A binder for this site on the TrpR-like protein YerC/YecD, from Bacillota, faces a largely polar surface of helices and loops. Covering its charges, amides and exposed backbone strips away water, a cost that new interactions must repay.

The target sequence is: MQIDKLRGKSLDQLFDAILTLKDREECYRFFDDLCTMGEVQSLSQRLEVARMLMAGQTYHQIEEDTGASTATISRVKRCINFGADGYKMTIDRLEENK

The starting binder is an antibody Fv: VH: QVQLQESGPGLVKPSETLSLTCTVSGFDIKDYGVHWVRQAPGKGLEWLGVISGKGYADYNTPFTSRLTISVDTSKNQFSLKLSSVTAADTAVYYCARIVTLGIAHWGQGTLVTVSS VL: EIVLTQSPDFQSVTPKEKVTITCRASQSIGLMLHWYQQKPDQSPKLLIKHANKLQSGIPSRFSGSGSGTDFTLTINSLEAEDAATYYCQQSFDDILTFGQGTKLEIK

This is the structural model for those sequences.
Amino acid sequence: MQIDKLRGKSLDQLFDAILTLKDREECYRFFDDLCTMGEVQSLSQRLEVARMLMAGQTYHQIEEDTGASTATISRVKRCINFGADGYKMTIDRLEENK
Amino acid sequence: QVQLQESGPGLVKPSETLSLTCTVSGFDIKDYGVHWVRQAPGKGLEWLGVISGKGYADYNTPFTSRLTISVDTSKNQFSLKLSSVTAADTAVYYCARIVTLGIAHWGQGTLVTVSS
Amino acid sequence: EIVLTQSPDFQSVTPKEKVTITCRASQSIGLMLHWYQQKPDQSPKLLIKHANKLQSGIPSRFSGSGSGTDFTLTINSLEAEDAATYYCQQSFDDILTFGQGTKLEIK
């Protein structure tokens, strides 16, 4: 994984902080403090693109629903195909909880 | 409960248009694309294309000139039309839904025979 | 087009034996391979997605492995009810393709 190059105390602390969040409202509060609105929107858009790709949606529908560019959609598809299993793992869990 | 059900005529004459309907229930068609797959008797599976709940369709390359997939959102119905059919188009036709990359839900299939 | 080639095309097997079916992709597809079981006059049934993730309700004797171009479906201790045709399918490309199928029969 590319993120392995960034492993260390500082990044571990970020993930440990995320793991303390108890519910959705605490996620809203932490990410509101941590991120710009644009950063939150970008994270949310990429996750929705991944979910729709995994749901077998067309690229055109994904562009319409999310506003993502074809470049963004292709980048997310490459992460699903070749990435660290992060999208597949989390989206499988979200689908299982329905 | 997720259900997909194919329907249409079982017999189509050569050179005519094959028309099928897929009626779906148990999920919101805006959330999932509906896929069409066929299987010639004794043969393997062939993906034909996909359509979104808003009517955006993509087709497998060999079918781009003959295949039309459409949706009627008010009826939760998807339609497949294949023009200029030959005996090679004789197959069981399925509609299906993908969940997290796998084709998790299949209709029961409908056999279409192309014969004089 | 990504071509999936299964091996063998046909296998006659004895109950309780281990069965291995292979699927080879014409290019690297990561983990984007899925396995289906189809019994006569029935629709395909999803067994394994993402190369190695067993679907809910599928017996644990089924497992999948591999990545890139070479994938394997394994049935540990074959049951009589496992007589069927098995297909691999890739979702790496926007155009989905299936392997030609592997038919398993019981001796």

Residues are numbered sequentially along each chain. All structures and binding effects here are model predictions, and experiments might show something different.

Carrying heavy p.Thr100Asn, the first mutant is predicted to bind far more weakly than the start, which remains the working design. In CDR-H3, threonine lies against target Met54, Ile91, Asp92 and Glu95, hydrogen bonding to Asp92 and the Met54 backbone. The mutant cannot be placed reliably, which suggests that polarity alone cannot replace threonine's compact, branched shape.

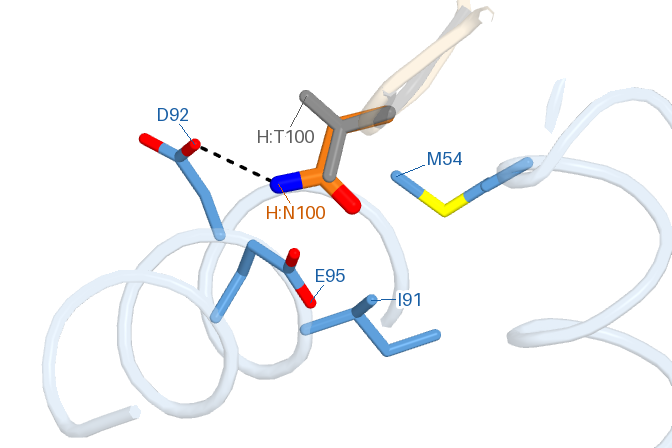
Heavy p.Thr100Asn, with the old side chain gray, the new one orange, and target Met54, Ile91, Asp92 and Glu95 blue. Only one of the repeated predictions is pictured each time, with dashes for its possible hydrogen bonds; the text counts only contacts that most of the models share.

With heavy p.Tyr56Gly + p.Ile98Val, predicted binding weakens sharply. The CDR-H2 tyrosine covers target His60, Gln61 and Glu64 and hydrogen bonds to Glu64, while the CDR-H3 isoleucine meets target Ala55 and Gly56. No dependable complex emerges. Both mutations remove packing surface, and either could be responsible.

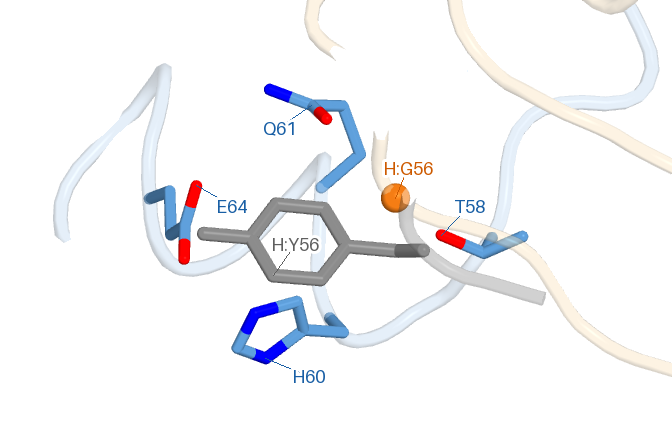
Heavy p.Tyr56Gly beside target Thr58, His60, Gln61 and Glu64.

When light p.Asp94Leu is introduced, modelled binding holds steady. The CDR-L3 aspartate rests against target Tyr59, whereas leucine finds no lasting partner. That contact seems to contribute little, and the working design keeps aspartate.

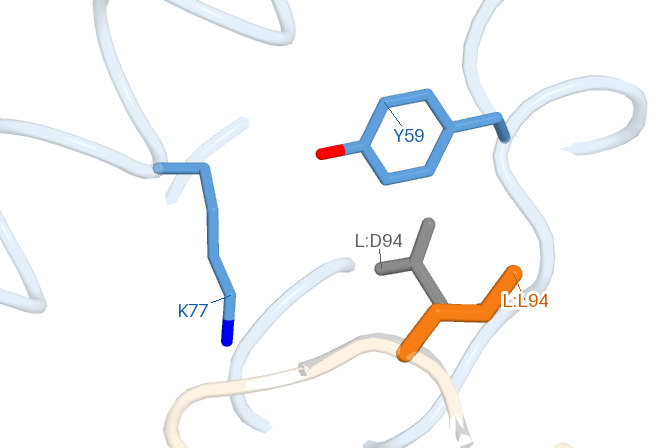
Light p.Asp94Leu beside target Tyr59 and Lys77.

Checked in silico, heavy p.Lys30Gln looks like an upgrade. This CDR-H1 position keeps its backbone hydrogen bond to target Gln57 and adds a bond to Gln61, plausibly because an amide can both donate and accept. Nearby, heavy Gly33 gains a backbone bond to target Ala55, and heavy His35 and Lys54 gain packing. This mutant becomes the working design.

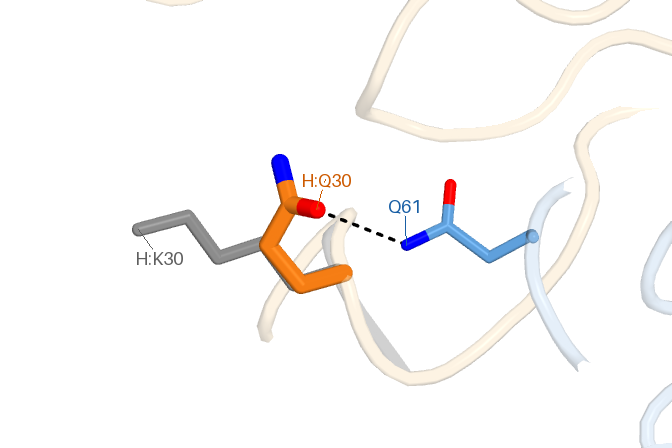
Heavy p.Lys30Gln beside target Gln61.

Carrying heavy p.Ile98Leu, the antibody is expected to bind more weakly than the working design. Leucine still touches target Gly56 but leaves Ala55, and heavy His35, Lys54 and Thr100 each lose some packing. Since the two side chains are isomers, the position of the branch probably matters.

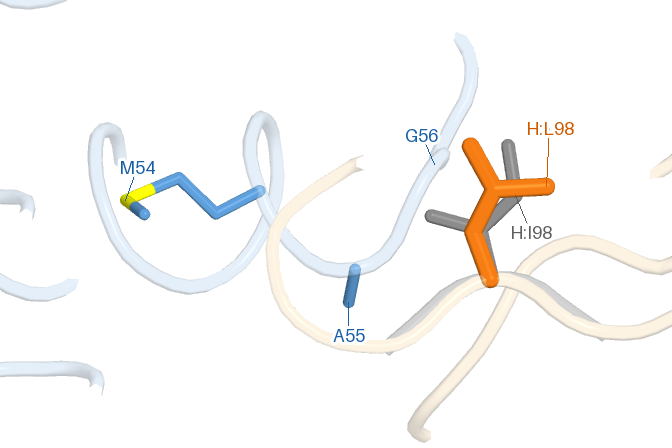
Heavy p.Ile98Leu beside target Met54, Ala55 and Gly56.

With heavy p.Leu101Ala + light p.Gly30Gln, computed binding falls steeply. Alanine preserves the CDR-H3 backbone bond to target Met54 but gives up leucine's packing against Met54 and Lys88. The CDR-L1 glutamine newly reaches target Asn81 and Phe82, while light His50 loses a hydrogen bond to target Asp92. Lost hydrophobic contact is a plausible cost, though neither mutation is isolated.

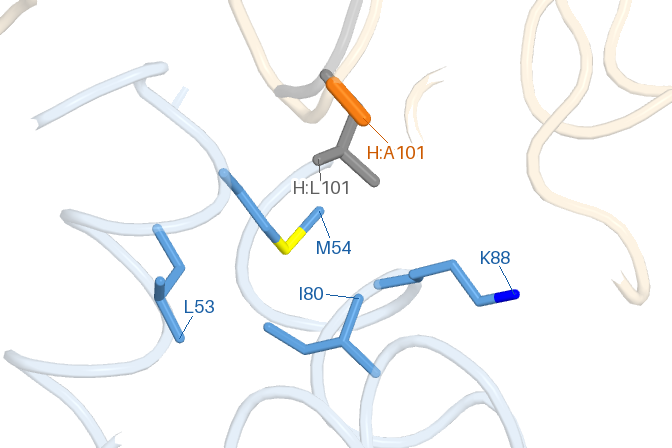
Heavy p.Leu101Ala among target Leu53, Met54, Ile80 and Lys88.

When light p.Gly30Leu enters the working design, predicted binding declines. Glycine has no steady partner, whereas leucine lies against target Asn81 and Phe82, and light Asp94 gains a salt bridge to target Lys77. However, heavy Asp31, heavy His35 and light His50 all lose contacts. Bulk here may shift how the whole antibody sits.

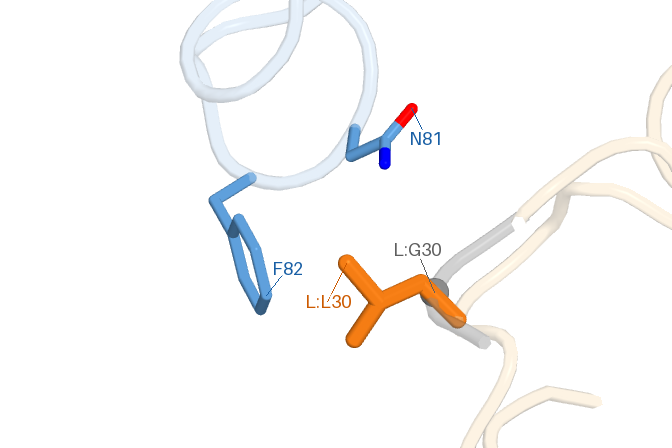
Light p.Gly30Leu beside target Asn81 and Phe82.

In the model, heavy p.His35Leu + p.Tyr56Lys looks like a severe downgrade. The CDR-H1 histidine touches target Gly56 and hydrogen bonds to its backbone, a bond leucine's side chain cannot make. Lysine might complement target Glu64, but lacks the ring that tyrosine lays along the helix. The mutant has no trustworthy placement, so the two effects remain unresolved.

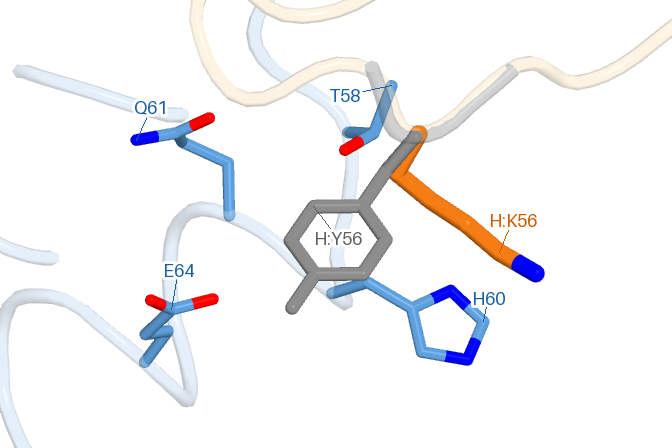
Heavy p.Tyr56Lys, laid onto the earlier design's pose, with target Thr58, His60, Gln61 and Glu64.

Carrying heavy p.Lys54Tyr, the antibody is predicted to be a much weaker binder. The CDR-H2 lysine lies along target Gln61 and forms salt bridges with Glu64 and Asp65. With tyrosine, the model settles on no clear arrangement, suggesting that this acidic patch needs a positive partner.

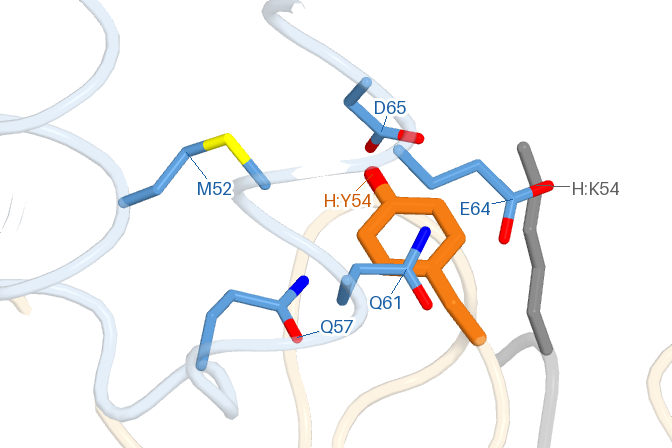
Heavy p.Lys54Tyr, laid onto the earlier design's pose, with target Gln57, Gln61, Glu64 and Asp65.

With heavy p.Thr100Val, modelled binding weakens greatly. Valine keeps the backbone bond to target Met54 and much of the packing, but loses Ile91 and the hydrogen bond to Asp92. Other heavy-chain contacts slip, despite a new salt bridge from heavy Asp31 to target Arg51. Together with the asparagine result, this suggests that both threonine's hydroxyl and its shape matter.

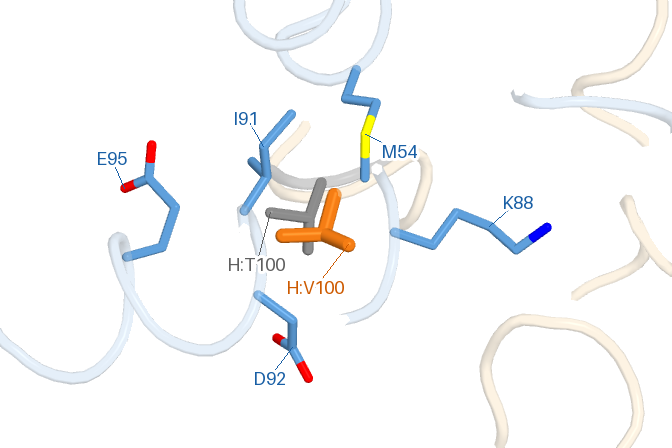
Heavy p.Thr100Val among target Met54, Lys88, Ile91, Asp92 and Glu95.

When heavy p.Val50His + light p.Ser91Trp is introduced, computed binding drops sharply. The CDR-H2 valine touches target Thr58, and the CDR-L3 serine bonds through its backbone to target Lys77. Either larger replacement could crowd the interface, but there is no reliable mutant structure to confirm this.

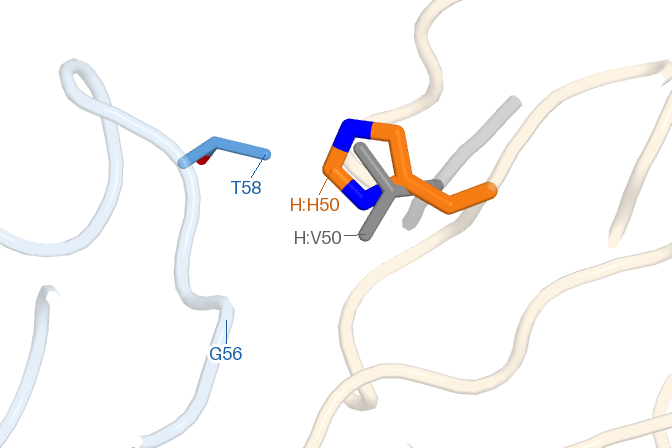
Heavy p.Val50His beside target Gly56 and Thr58.

Checked computationally, heavy p.Gly33Ser + light p.Lys53Asn looks like a major downgrade. In CDR-H1, serine touches target Gln57, but glycine's backbone bond to Ala55 disappears, as do hydrogen bonds from heavy Gln30, Tyr32 and Lys54. In CDR-L2, asparagine only grazes target Asp92, where lysine bridges to Asp85 and Asp92. Loop distortion, lost charge pairing or both may be responsible.

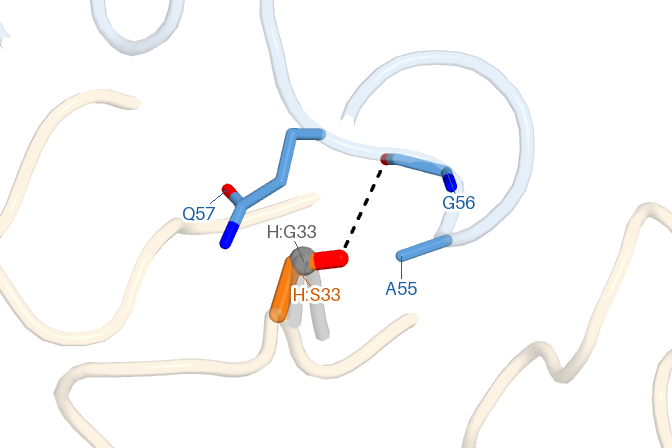
Heavy p.Gly33Ser beside target Ala55, Gly56 and Gln57.

Carrying light p.Leu31His, the antibody is expected to bind about as well as the working design. This CDR-L1 leucine makes no steady contact, and histidine merely brushes target Lys88, consistent with a peripheral position. The mutation is not kept.

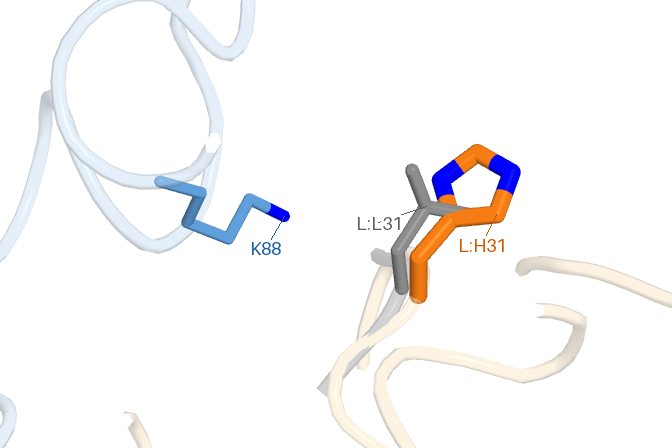
Light p.Leu31His beside target Lys88.

With heavy p.Asp31Glu + light p.Phe92Ala, predicted binding improves. The CDR-H1 glutamate keeps the backbone bond to target Gln57 and adds a salt bridge to Arg51, perhaps through its longer reach. The CDR-L3 alanine retains its backbone bond to target Asn81 but sheds the ring's packing against Asn81 and Phe82. Heavy Lys54 and light Lys49 also lose contacts. Neither mutation can be credited alone, and both join the working design.

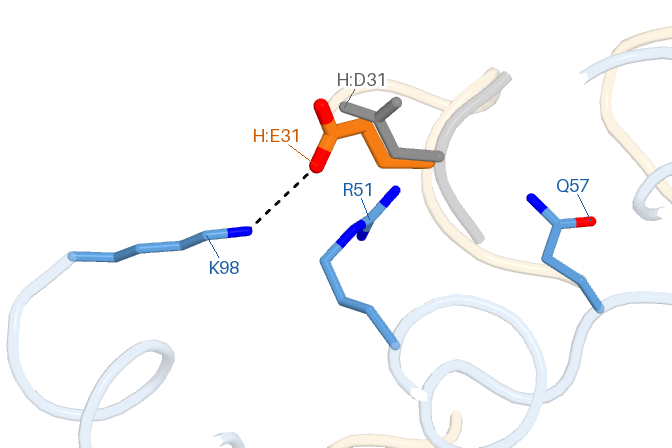
Heavy p.Asp31Glu beside target Arg51, Gln57 and Lys98.

When light p.Leu31Lys + p.Lys53Glu is introduced, modelled binding improves. Light position 31 stays marginal, now skimming target Asn81 and Asp85. Light position 53 trades salt bridges with target Asp92 and Glu96 for one with Lys88, although Asp92 is now a nearby like charge. Light Lys49 regains its bridge to target Asp92, while heavy Glu31 loses target Arg51 and heavy Thr100 its backbone bond to target Met54. Better overall charge pairing may explain the gain, and both mutations are carried forward.

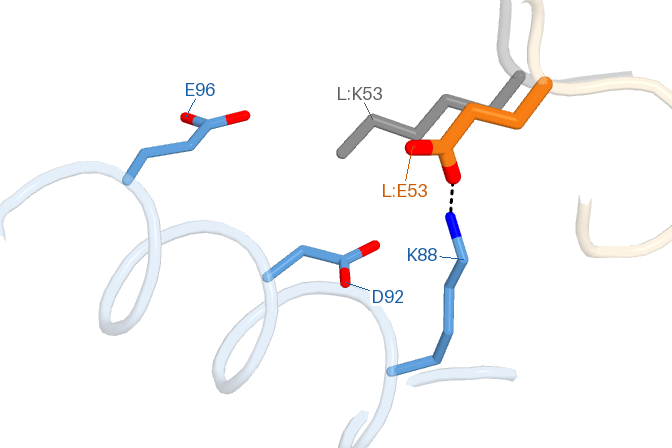
Light p.Lys53Glu beside target Lys88, Asp92 and Glu96.

Checked in silico, heavy p.Glu31Asp + light p.Gly30Pro looks like a downgrade. Aspartate keeps the backbone bond to target Gln57 but lacks the salt bridge that glutamate now makes with Lys98. Proline presses against target Asn81 and Phe82, which glycine only skims. Shorter reach and added bulk both fit earlier results, but their shares are unknown. The working design stands.

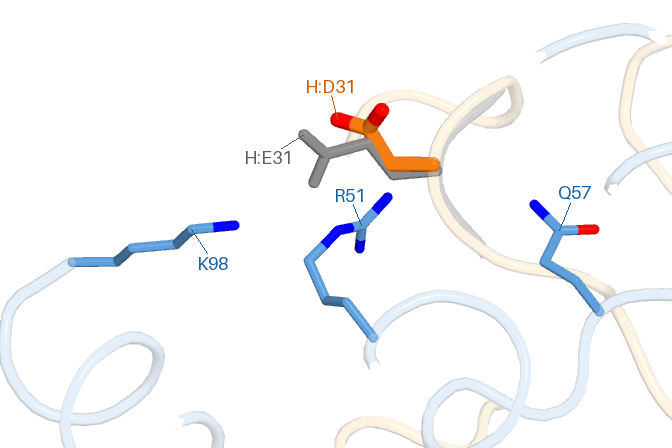
Heavy p.Glu31Asp beside target Arg51, Gln57 and Lys98.

The best design overall carries heavy p.Lys30Gln + p.Asp31Glu and light p.Leu31Lys + p.Lys53Glu + p.Phe92Ala. Its interface is modelled with confidence, and it is predicted to bind far better than the start.

Its sequence is: VH: QVQLQESGPGLVKPSETLSLTCTVSGFDIQEYGVHWVRQAPGKGLEWLGVISGKGYADYNTPFTSRLTISVDTSKNQFSLKLSSVTAADTAVYYCARIVTLGIAHWGQGTLVTVSS VL: EIVLTQSPDFQSVTPKEKVTITCRASQSIGKMLHWYQQKPDQSPKLLIKHANELQSGIPSRFSGSGSGTDFTLTINSLEAEDAATYYCQQSADDILTFGQGTKLEIK

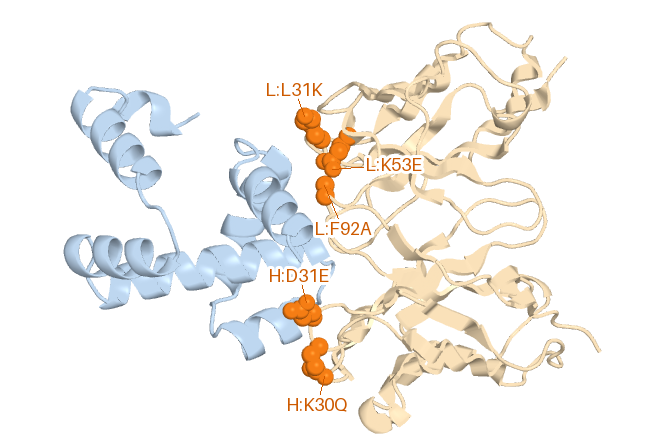
The whole final complex, with the target pale blue, the binder pale orange and side chains that differ from the start as orange spheres.

The predictions favor a binder whose heavy chain grips the target from Met54 to Asp65 and reaches across to Asp92. The clearest heavy-chain preferences are a small, branched hydroxyl side chain at Thr100, isoleucine's branching at Ile98, and a positive Lys54 facing target Glu64 and Asp65. Glutamine is preferred to lysine at heavy position 30, although its extra hydrogen bond is not evident in the final model. Paired mutations suggest, less firmly, keeping the heavy chain's aromatic Tyr56, hydrophobic Leu101, hydrogen-bonding His35 and long, acidic Glu31.

On the light chain, the predictions favor Lys49 and Glu53 opposite target Asp92 and Lys88, in a design that also has light Lys31, and they tolerate change at light positions 31, 92 and 94. They argue against enlarging light Gly30 and, tentatively, heavy Gly33, heavy Val50 or light Ser91. Extra packing against target Asn81 and Phe82 appears to be a poor trade when it unsettles hydrogen bonds elsewhere.